Designing a minibinder against Cmr5

A tryptophan, with its broad aromatic ring, marks this largely helical site on Cmr5, a CRISPR type III-B/RAMP module-associated protein from a Euryarchaeota archaeon. The effects described here come from a structure prediction model, so structures and outcomes alike are computed, and real binding may differ.

The target sequence: MGTTSKAIEMIDEVKKIMKIIDGNKDINKDIEESVLARIRSFPSMLQSSGLAPSLAYLLSKSDNNSYEKLWRGEKPSGKKKEELGYTIYLYVVVKFIKNEFGYEVEKWEDLIKFLREMDESKENSGVIHQFLLEFLTEFKKIGEATLEG

The starting binder, 75 residues long: GDDDDLTDAEIDKIDFDAYEVDDFKDKTEEDLQKIIKRAYKKLVRKYGFGNQKALSEFIYLAERFRELFHEAKAQ

Modelled complex:
């Protein structure tokens, strides 16, 4: 499957999540705007700072319970729209990593273990970084075209 | 924006190495997340974003806090 097709499928995941949240128009717009802000800014952060620090940043801005609920297809519990946007974007990033590389990441604890592994292995981190950056570049292009508020 | 009720100066004064199992007995998952996020903020302010020591210390503290929390809940 090509990178563009993967990016399209992941945009569909974001739209599915927005339907599960089922907020009013203003709430959904604010959450999508937060997701779009992450879409626009994160690839540059990844490029300049590397995989592990960039993921730690997303984790620090995300809600653990909502993250785990997204993996179960459940309505996220967080009420803060910006935080939900970070959490949804984190979910997208990590789902790509799981799909392509097979890491256990569905629990927040697993993400901390994954960060340690990336910090300990520059070779594994570098491979994931390269494929993730390529995907997120395509995801940005499609997200900017489809997530207009 | 920060949703934390503590200022950056107050967070900087916290001794994150002093946490023990008893400190987590009355804590919720939300409280645990706040403590971990505060540790991240202090480390990034101290060492700078992307700094290797900040990252390594953050991972250590996050793992340690979760271990203390789980031990407190198992009692």
């Amino acid at each position: 499957m090509g990178t563009t097709s993967k990016a399209i499928e992941m945009i569909d995941e974001v739209k599915k999540i927005m339907k599960i949240i089922d907020g009013n128009k203003d709430i959904n717009k604010d959450i999508e705007e937060s997701v779009l802000a992450r879409i626009r800014s994160f690839p540059s952060m990844l490029q300049s700072s590397g995989l592990a620090p960039s993921l730690a940043y997303l984790l620090s801005k995300s809600d653990n319970n909502s993250y785990e609920k997204l993996w179960r297809g459940e309505k996220p519990s967080g009420k803060k729209k910006e935080e939900l946007g970070y959490t949804i974007y984190l979910y997208v990033v990590v789902k790509f990593i799981k799909n392509e590389f097979g890491y256990e990441v569905e629990k927040w604890e697993d993400l901390i273990k994954f960060l340690r592994e990336m910090d300990e292995s520059k070779e594994n981190s570098g491979v994931i970084h390269q494929f993730l950056l390529e995907f997120l570049t395509e995801f940005k292009k499609i997200g900017e075209a489809t997530l207009e508020g | 924006g920060d949703d934390d009720d503590l200022t950056d100066a107050e967070i900087d004064k916290i001794d994150f190495d002093a946490y023990e199992v008893d400190d987590f007995k009355d804590k919720t998952e939300e409280d645990l997340q706040k403590i971990i996020k505060r540790a991240y903020k202090k480390l990034v302010r101290k060492y700078g974003f992307g700094n290797q020591k900040a990252l390594s210390e953050f991972i250590y503290l996050a793992e340690r806090f979760r271990e203390l929390f789980h031990e407190a809940k198992a009692q």

The binder meets the target mainly through helices 3 and 4 and the loop between them. Every mutation is in the binder, and each mutant is compared with the parent, the best design so far.

1. What happens when I36A and Q52G shorten side chains on both helices? Ile36 rests against the target's Trp108, and Gln52 hydrogen-bonds to its Asp119. The mutant ranks worse, and its position on the target is uncertain. Lost nonpolar contact, a lost hydrogen bond or glycine's tendency to loosen helices could each be responsible.

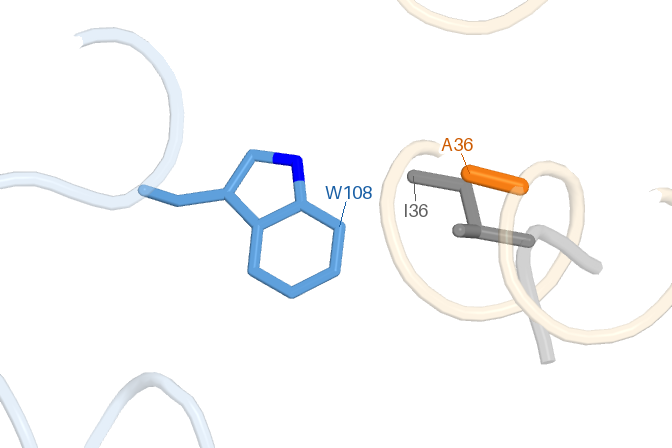
I36A beside the target's Trp108, with the old side chain gray, the new one orange and target residues blue. Here and below, any dashes link polar atoms that lie close in one sampled model; the text goes by what most predictions agree on, which may be fewer bonds.

2. How does the binder take D3N with I59Y? Asp3 forms a salt bridge with the target's Lys80, while Ile59 lies against its Leu115, Arg116 and Asp119. The predicted loss is large, and no reliable complex emerges. Asparagine lacks the charge for a salt bridge and tyrosine may crowd its neighbors, but their effects cannot be separated.

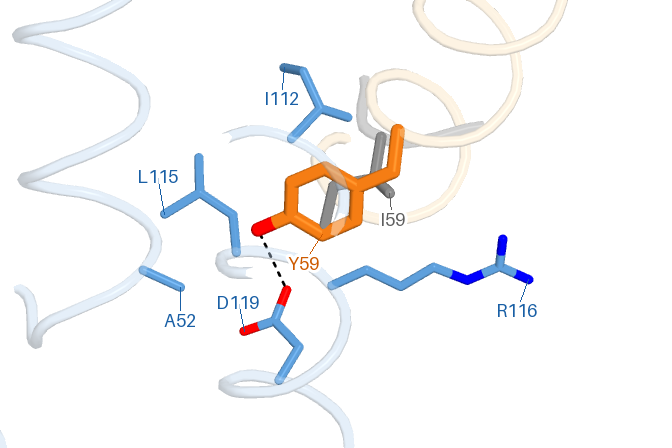
I59Y among the target's Ala52, Ile112, Leu115, Arg116 and Asp119.

3. What does Q33V do on helix 3? Gln33 touches the target's Asn64 and hydrogen-bonds to its backbone. This mutant comes out far ahead in the prediction and becomes the parent. Val33 gives up the hydrogen bond but touches both Asn64 and Trp108, and its compact nonpolar surface probably suits the ring. Elsewhere, the binder's Arg66 gains contact with Ile112 and its His70 hydrogen-bonds to Glu109, while its Lys37 loses a salt bridge to Glu83 and its Leu55 leaves Asp119.

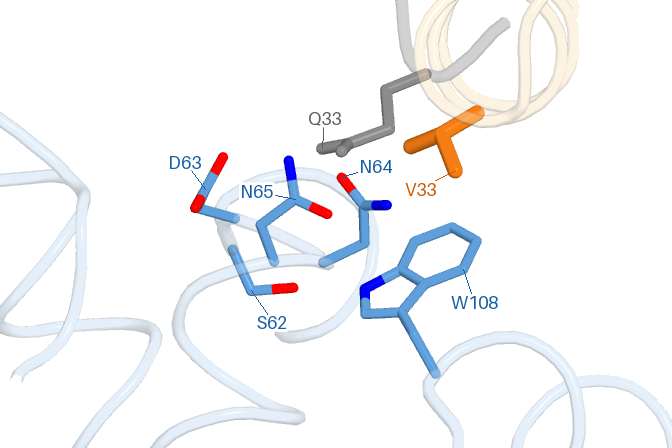
Q33V near the target's Ser62, Asp63, Asn64, Asn65 and Trp108.

4. What difference does one carbon make in I59V? Ile59 meets the target's Leu115, Arg116 and Asp119. The mutant is predicted to bind far worse, and the model cannot place it with confidence. Valine keeps the branching and nonpolar character, so the likely shortfall is reach: isoleucine seems to fill this space closely.

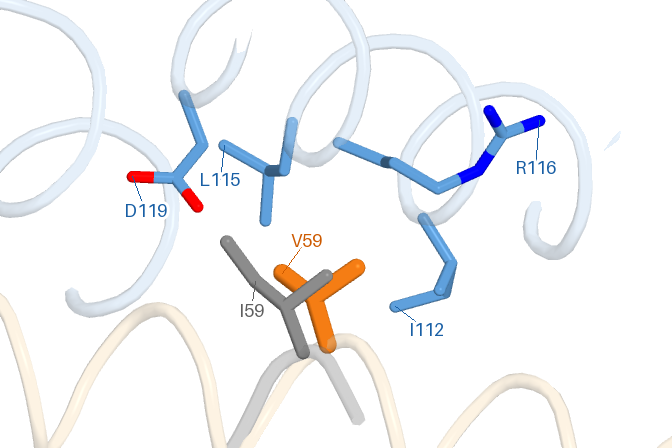
I59V with the target's Ile112, Leu115, Arg116 and Asp119.

5. What follows from changing the charges on helix 4 with A62E and E63K? Ala62 sits against the target's Ile112, and Glu63 forms a salt bridge with its Arg116. The pair ranks far worse, leaving the binding arrangement unresolved. Glutamate would press a charge against a nonpolar side chain, and lysine would face another positive charge; either could be costly.

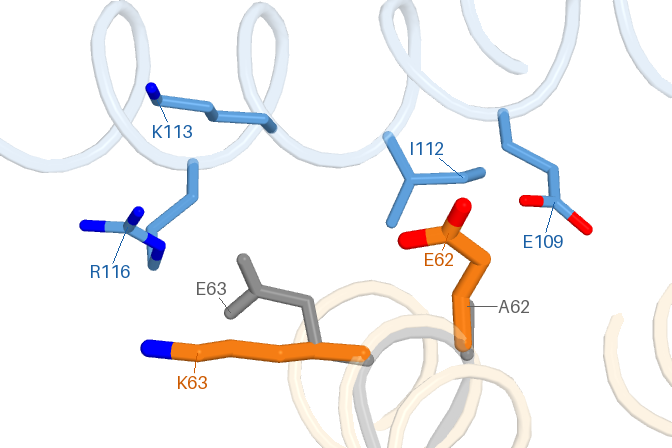
A62E and E63K, laid onto the parent's pose, by the target's Glu109, Ile112, Lys113 and Arg116.

6. How do L32Q and L55A fare together? Leu32 only grazes the target's Glu109, whereas Leu55 nestles against its Ala52 and Pro53. The result is a large predicted loss, without a dependable placement. Alanine may leave a gap at the interface, though a polar residue at position 32 could also disturb the binder's own fold.

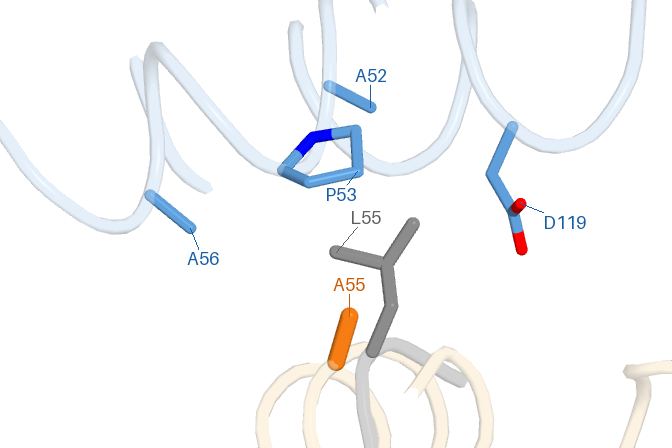
L55A, laid onto the parent's pose, near the target's Ala52, Pro53, Ala56 and Asp119.

7. What comes of exchanging rings with Y40H, alongside G1Q? Tyr40 covers the target's Ala56 and Ser60, and Gly1 has no lasting contact. The mutant falls far behind in the prediction. His40 keeps the same partners, Gln1 brushes the target's Glu82, and the binder's Arg66 slips off Ile112. A smaller, more polar ring may cover the patch less well, but these contacts do not fully explain the drop.

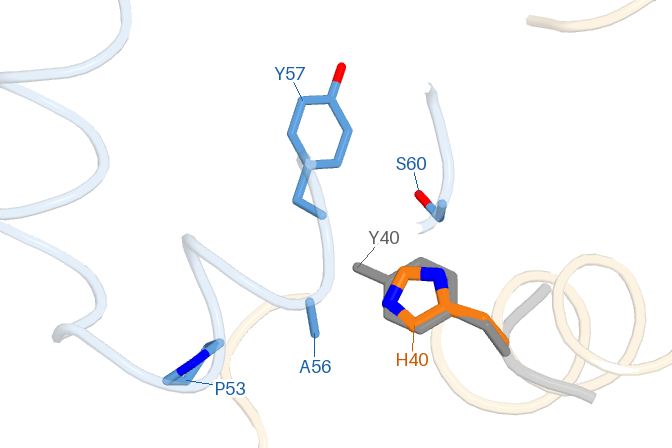
Y40H with the target's Pro53, Ala56, Tyr57 and Ser60.

8. How does a larger nonpolar side chain behave in A62L? The single methyl of Ala62 touches the target's Ile112. Predicted binding is far worse, with no settled position for the binder. Leucine matches isoleucine chemically, so size is the likely problem: the helices may lie too close here to admit it.

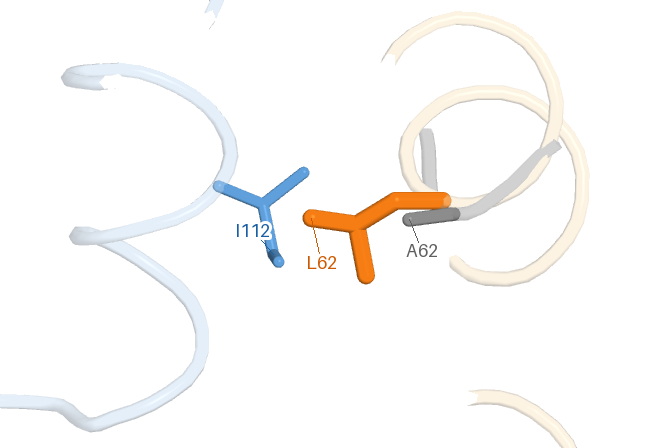
A62L, laid onto the parent's pose, beside the target's Ile112.

9. What is the effect of E63M with R66K? Glu63 pairs with the target's Arg116, while Arg66 forms a salt bridge with its Glu109 and leans on its Ile112. This mutant ranks far worse and cannot be confidently positioned. Methionine gives up a charge pair, and lysine keeps its charge but changes shape; either may contribute.

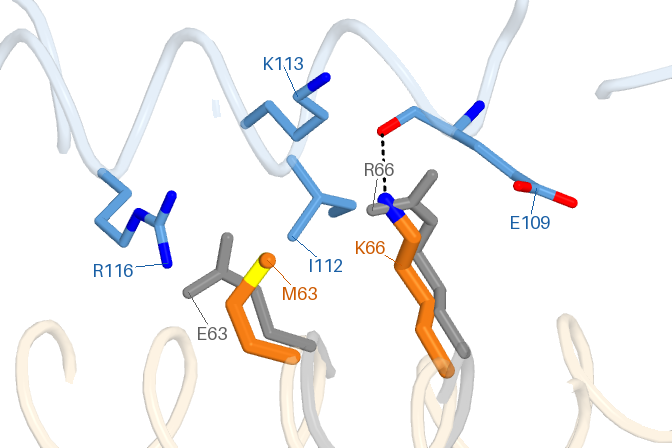
E63M and R66K opposite the target's Glu109, Ile112, Lys113 and Arg116.

10. What if E63M comes with F49Y instead? Besides Glu63's bridge to the target's Arg116, this involves the loop residue Phe49, which lies among the target's Met45, Ser49, Pro53 and Tyr57. A large predicted loss follows, and the complex is ill defined. Tyrosine's hydroxyl may fit poorly, but the missing salt bridge, common to every mutant at position 63, could also explain it.

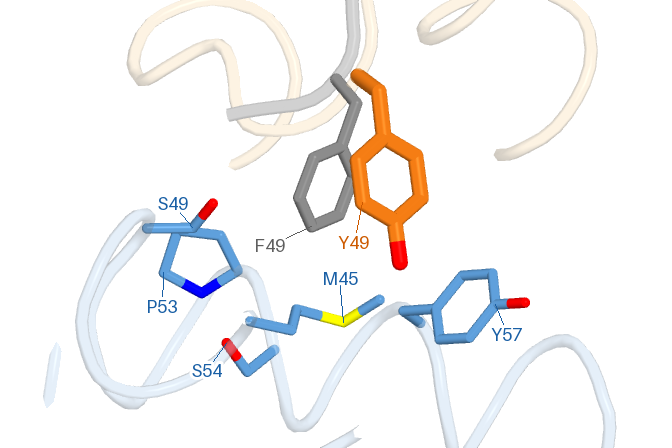
F49Y, laid onto the parent's pose, among the target's Met45, Ser49, Pro53, Ser54 and Tyr57.

11. What does L55S do by itself? Leu55 contacts the target's Ala52 and Pro53. The mutant comes out far behind in the prediction, with no trustworthy arrangement. Serine is short and polar, and this result, like the earlier one involving alanine, suggests that the patch needs a sizeable nonpolar partner.

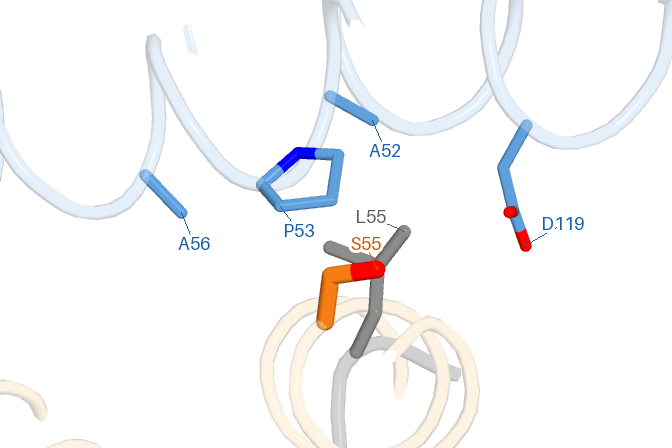
L55S near the target's Ala52, Pro53, Ala56 and Asp119.

12. And how does A62E behave alone? Ala62 faces the target's Ile112, and this time Glu63 stays in place. The mutant is predicted to bind far worse, and its placement is doubtful. A62E is thus enough for a large loss without E63K. Glutamate and leucine are both bulkier than alanine, which points to crowding, perhaps compounded here by burying a charge.

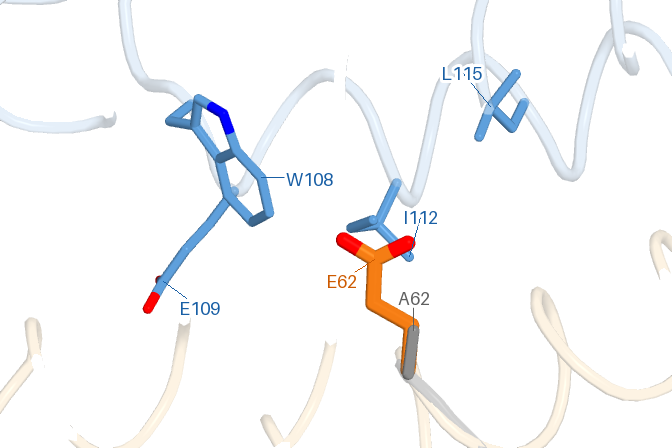
A62E, laid onto the parent's pose, by the target's Trp108, Glu109, Ile112 and Leu115.

13. Where do the larger side chains of D3W and V33M lead? Asp3 pairs with the target's Lys80, and Val33 touches its Asn64 and Trp108. The combination ranks far worse. Met33 keeps both partners, but Trp3 loses the salt bridge and only skims the target's Glu83. The binder's Asp2 now touches Lys80, and its Arg66 leaves Ile112. The lost charge pair or methionine's different shape may be the cause.

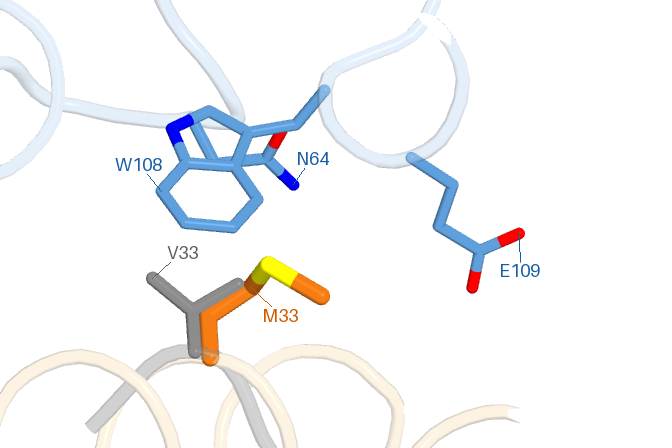
V33M with the target's Asn64, Trp108 and Glu109.

14. What happens when V33Q restores the original glutamine, together with F65H? Val33 meets the target's Asn64 and Trp108, while Phe65 makes no consistent contact. The prediction shows a large loss. Gln33 touches only Asn64, and His65 stays clear of the target. The binder's Arg66 loses Ile112 and its His70 loses Glu109, undoing gains that came with valine. That fits a preference for Val33, although F65H may also unsettle the fold.

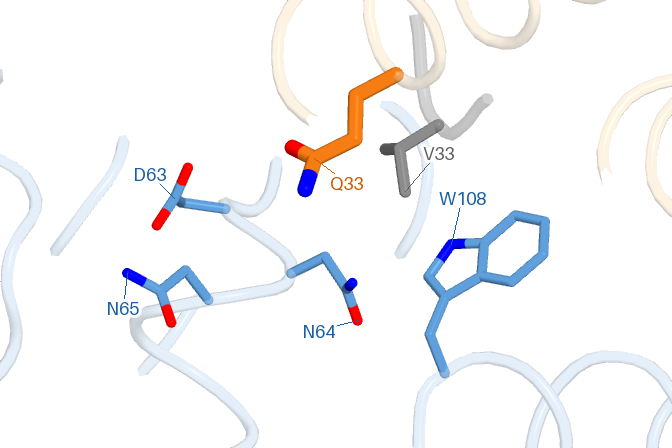
V33Q near the target's Asp63, Asn64, Asn65 and Trp108.

15. How does the interface respond to K37Y with A62R? Lys37 lies along the target's Ser60 and hydrogen-bonds to the backbone of its Ser62; Ala62 abuts its Ile112. The mutant lands far behind in the prediction, without a convincing fit. Arginine probably crowds position 62, as other large residues seem to, so tyrosine's own effect remains unknown.

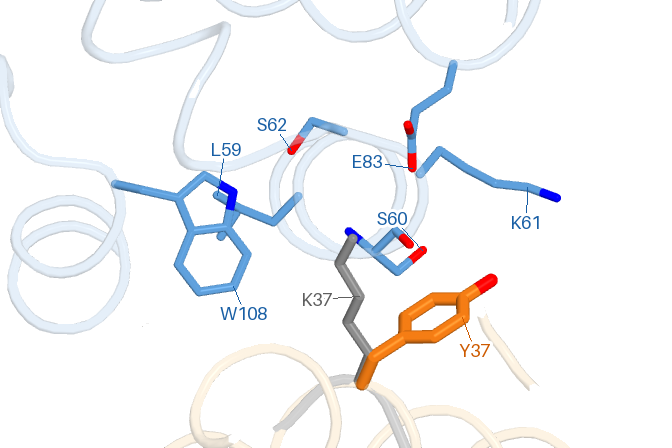
K37Y, laid onto the parent's pose, by the target's Leu59, Ser60, Lys61, Ser62, Glu83 and Trp108.

16. What about G1S with R66I? Gly1 has no regular partner, while Arg66 touches the target's Glu109 and Ile112 and forms a salt bridge with the former. This is a predicted gain, and the mutant becomes the parent. Ile66 keeps both neighbors without the salt bridge, and Ser1 remains uninvolved. Nonpolar contact with Ile112 plausibly outweighs an exposed charge pair, though neither mutation is tested alone.

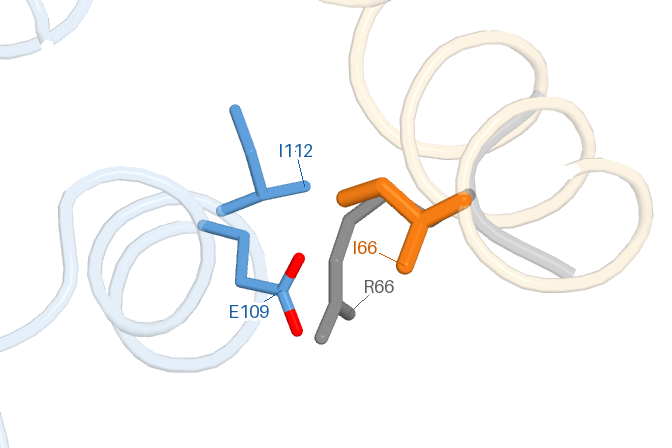
R66I beside the target's Glu109 and Ile112.

This last mutant is the best overall, carrying G1S, Q33V and R66I. It ranks far better than the start, and its predicted interface is confident.

The final sequence: SDDDDLTDAEIDKIDFDAYEVDDFKDKTEEDLVKIIKRAYKKLVRKYGFGNQKALSEFIYLAERFIELFHEAKAQ

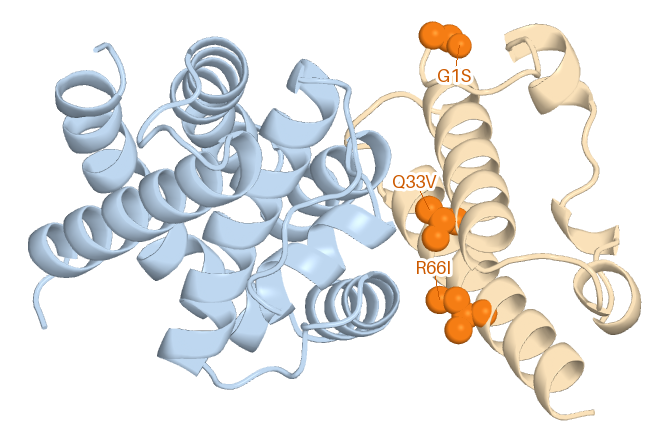
The final complex, with the target pale blue, the binder pale orange and side chains that differ from the start as orange spheres.

So what does this target want? The predictions favor closely fitted nonpolar side chains. The clearest evidence is for the binder's Val33 by the target's Trp108, Leu55 against Ala52 and Pro53, Ile59 against Leu115 and Arg116, and a small Ala62 facing Ile112. Ile66 also appears to suit Ile112. The binder's Ile36, Tyr40 and Phe49 add further contact, though they are changed only in combination.

Polar partners accompany this core in the favored design: the binder's Asp3 with the target's Lys80, Glu63 with Arg116, Gln52 and Ser56 with Asp119, and His70 with Glu109. Their individual worth is untested, and Q33V and R66I show that a design can give up a polar bond and still rank better. The predictions argue against enlarging position 62, shortening position 55 or 59, and, less certainly, removing the negative charges at positions 3 and 63.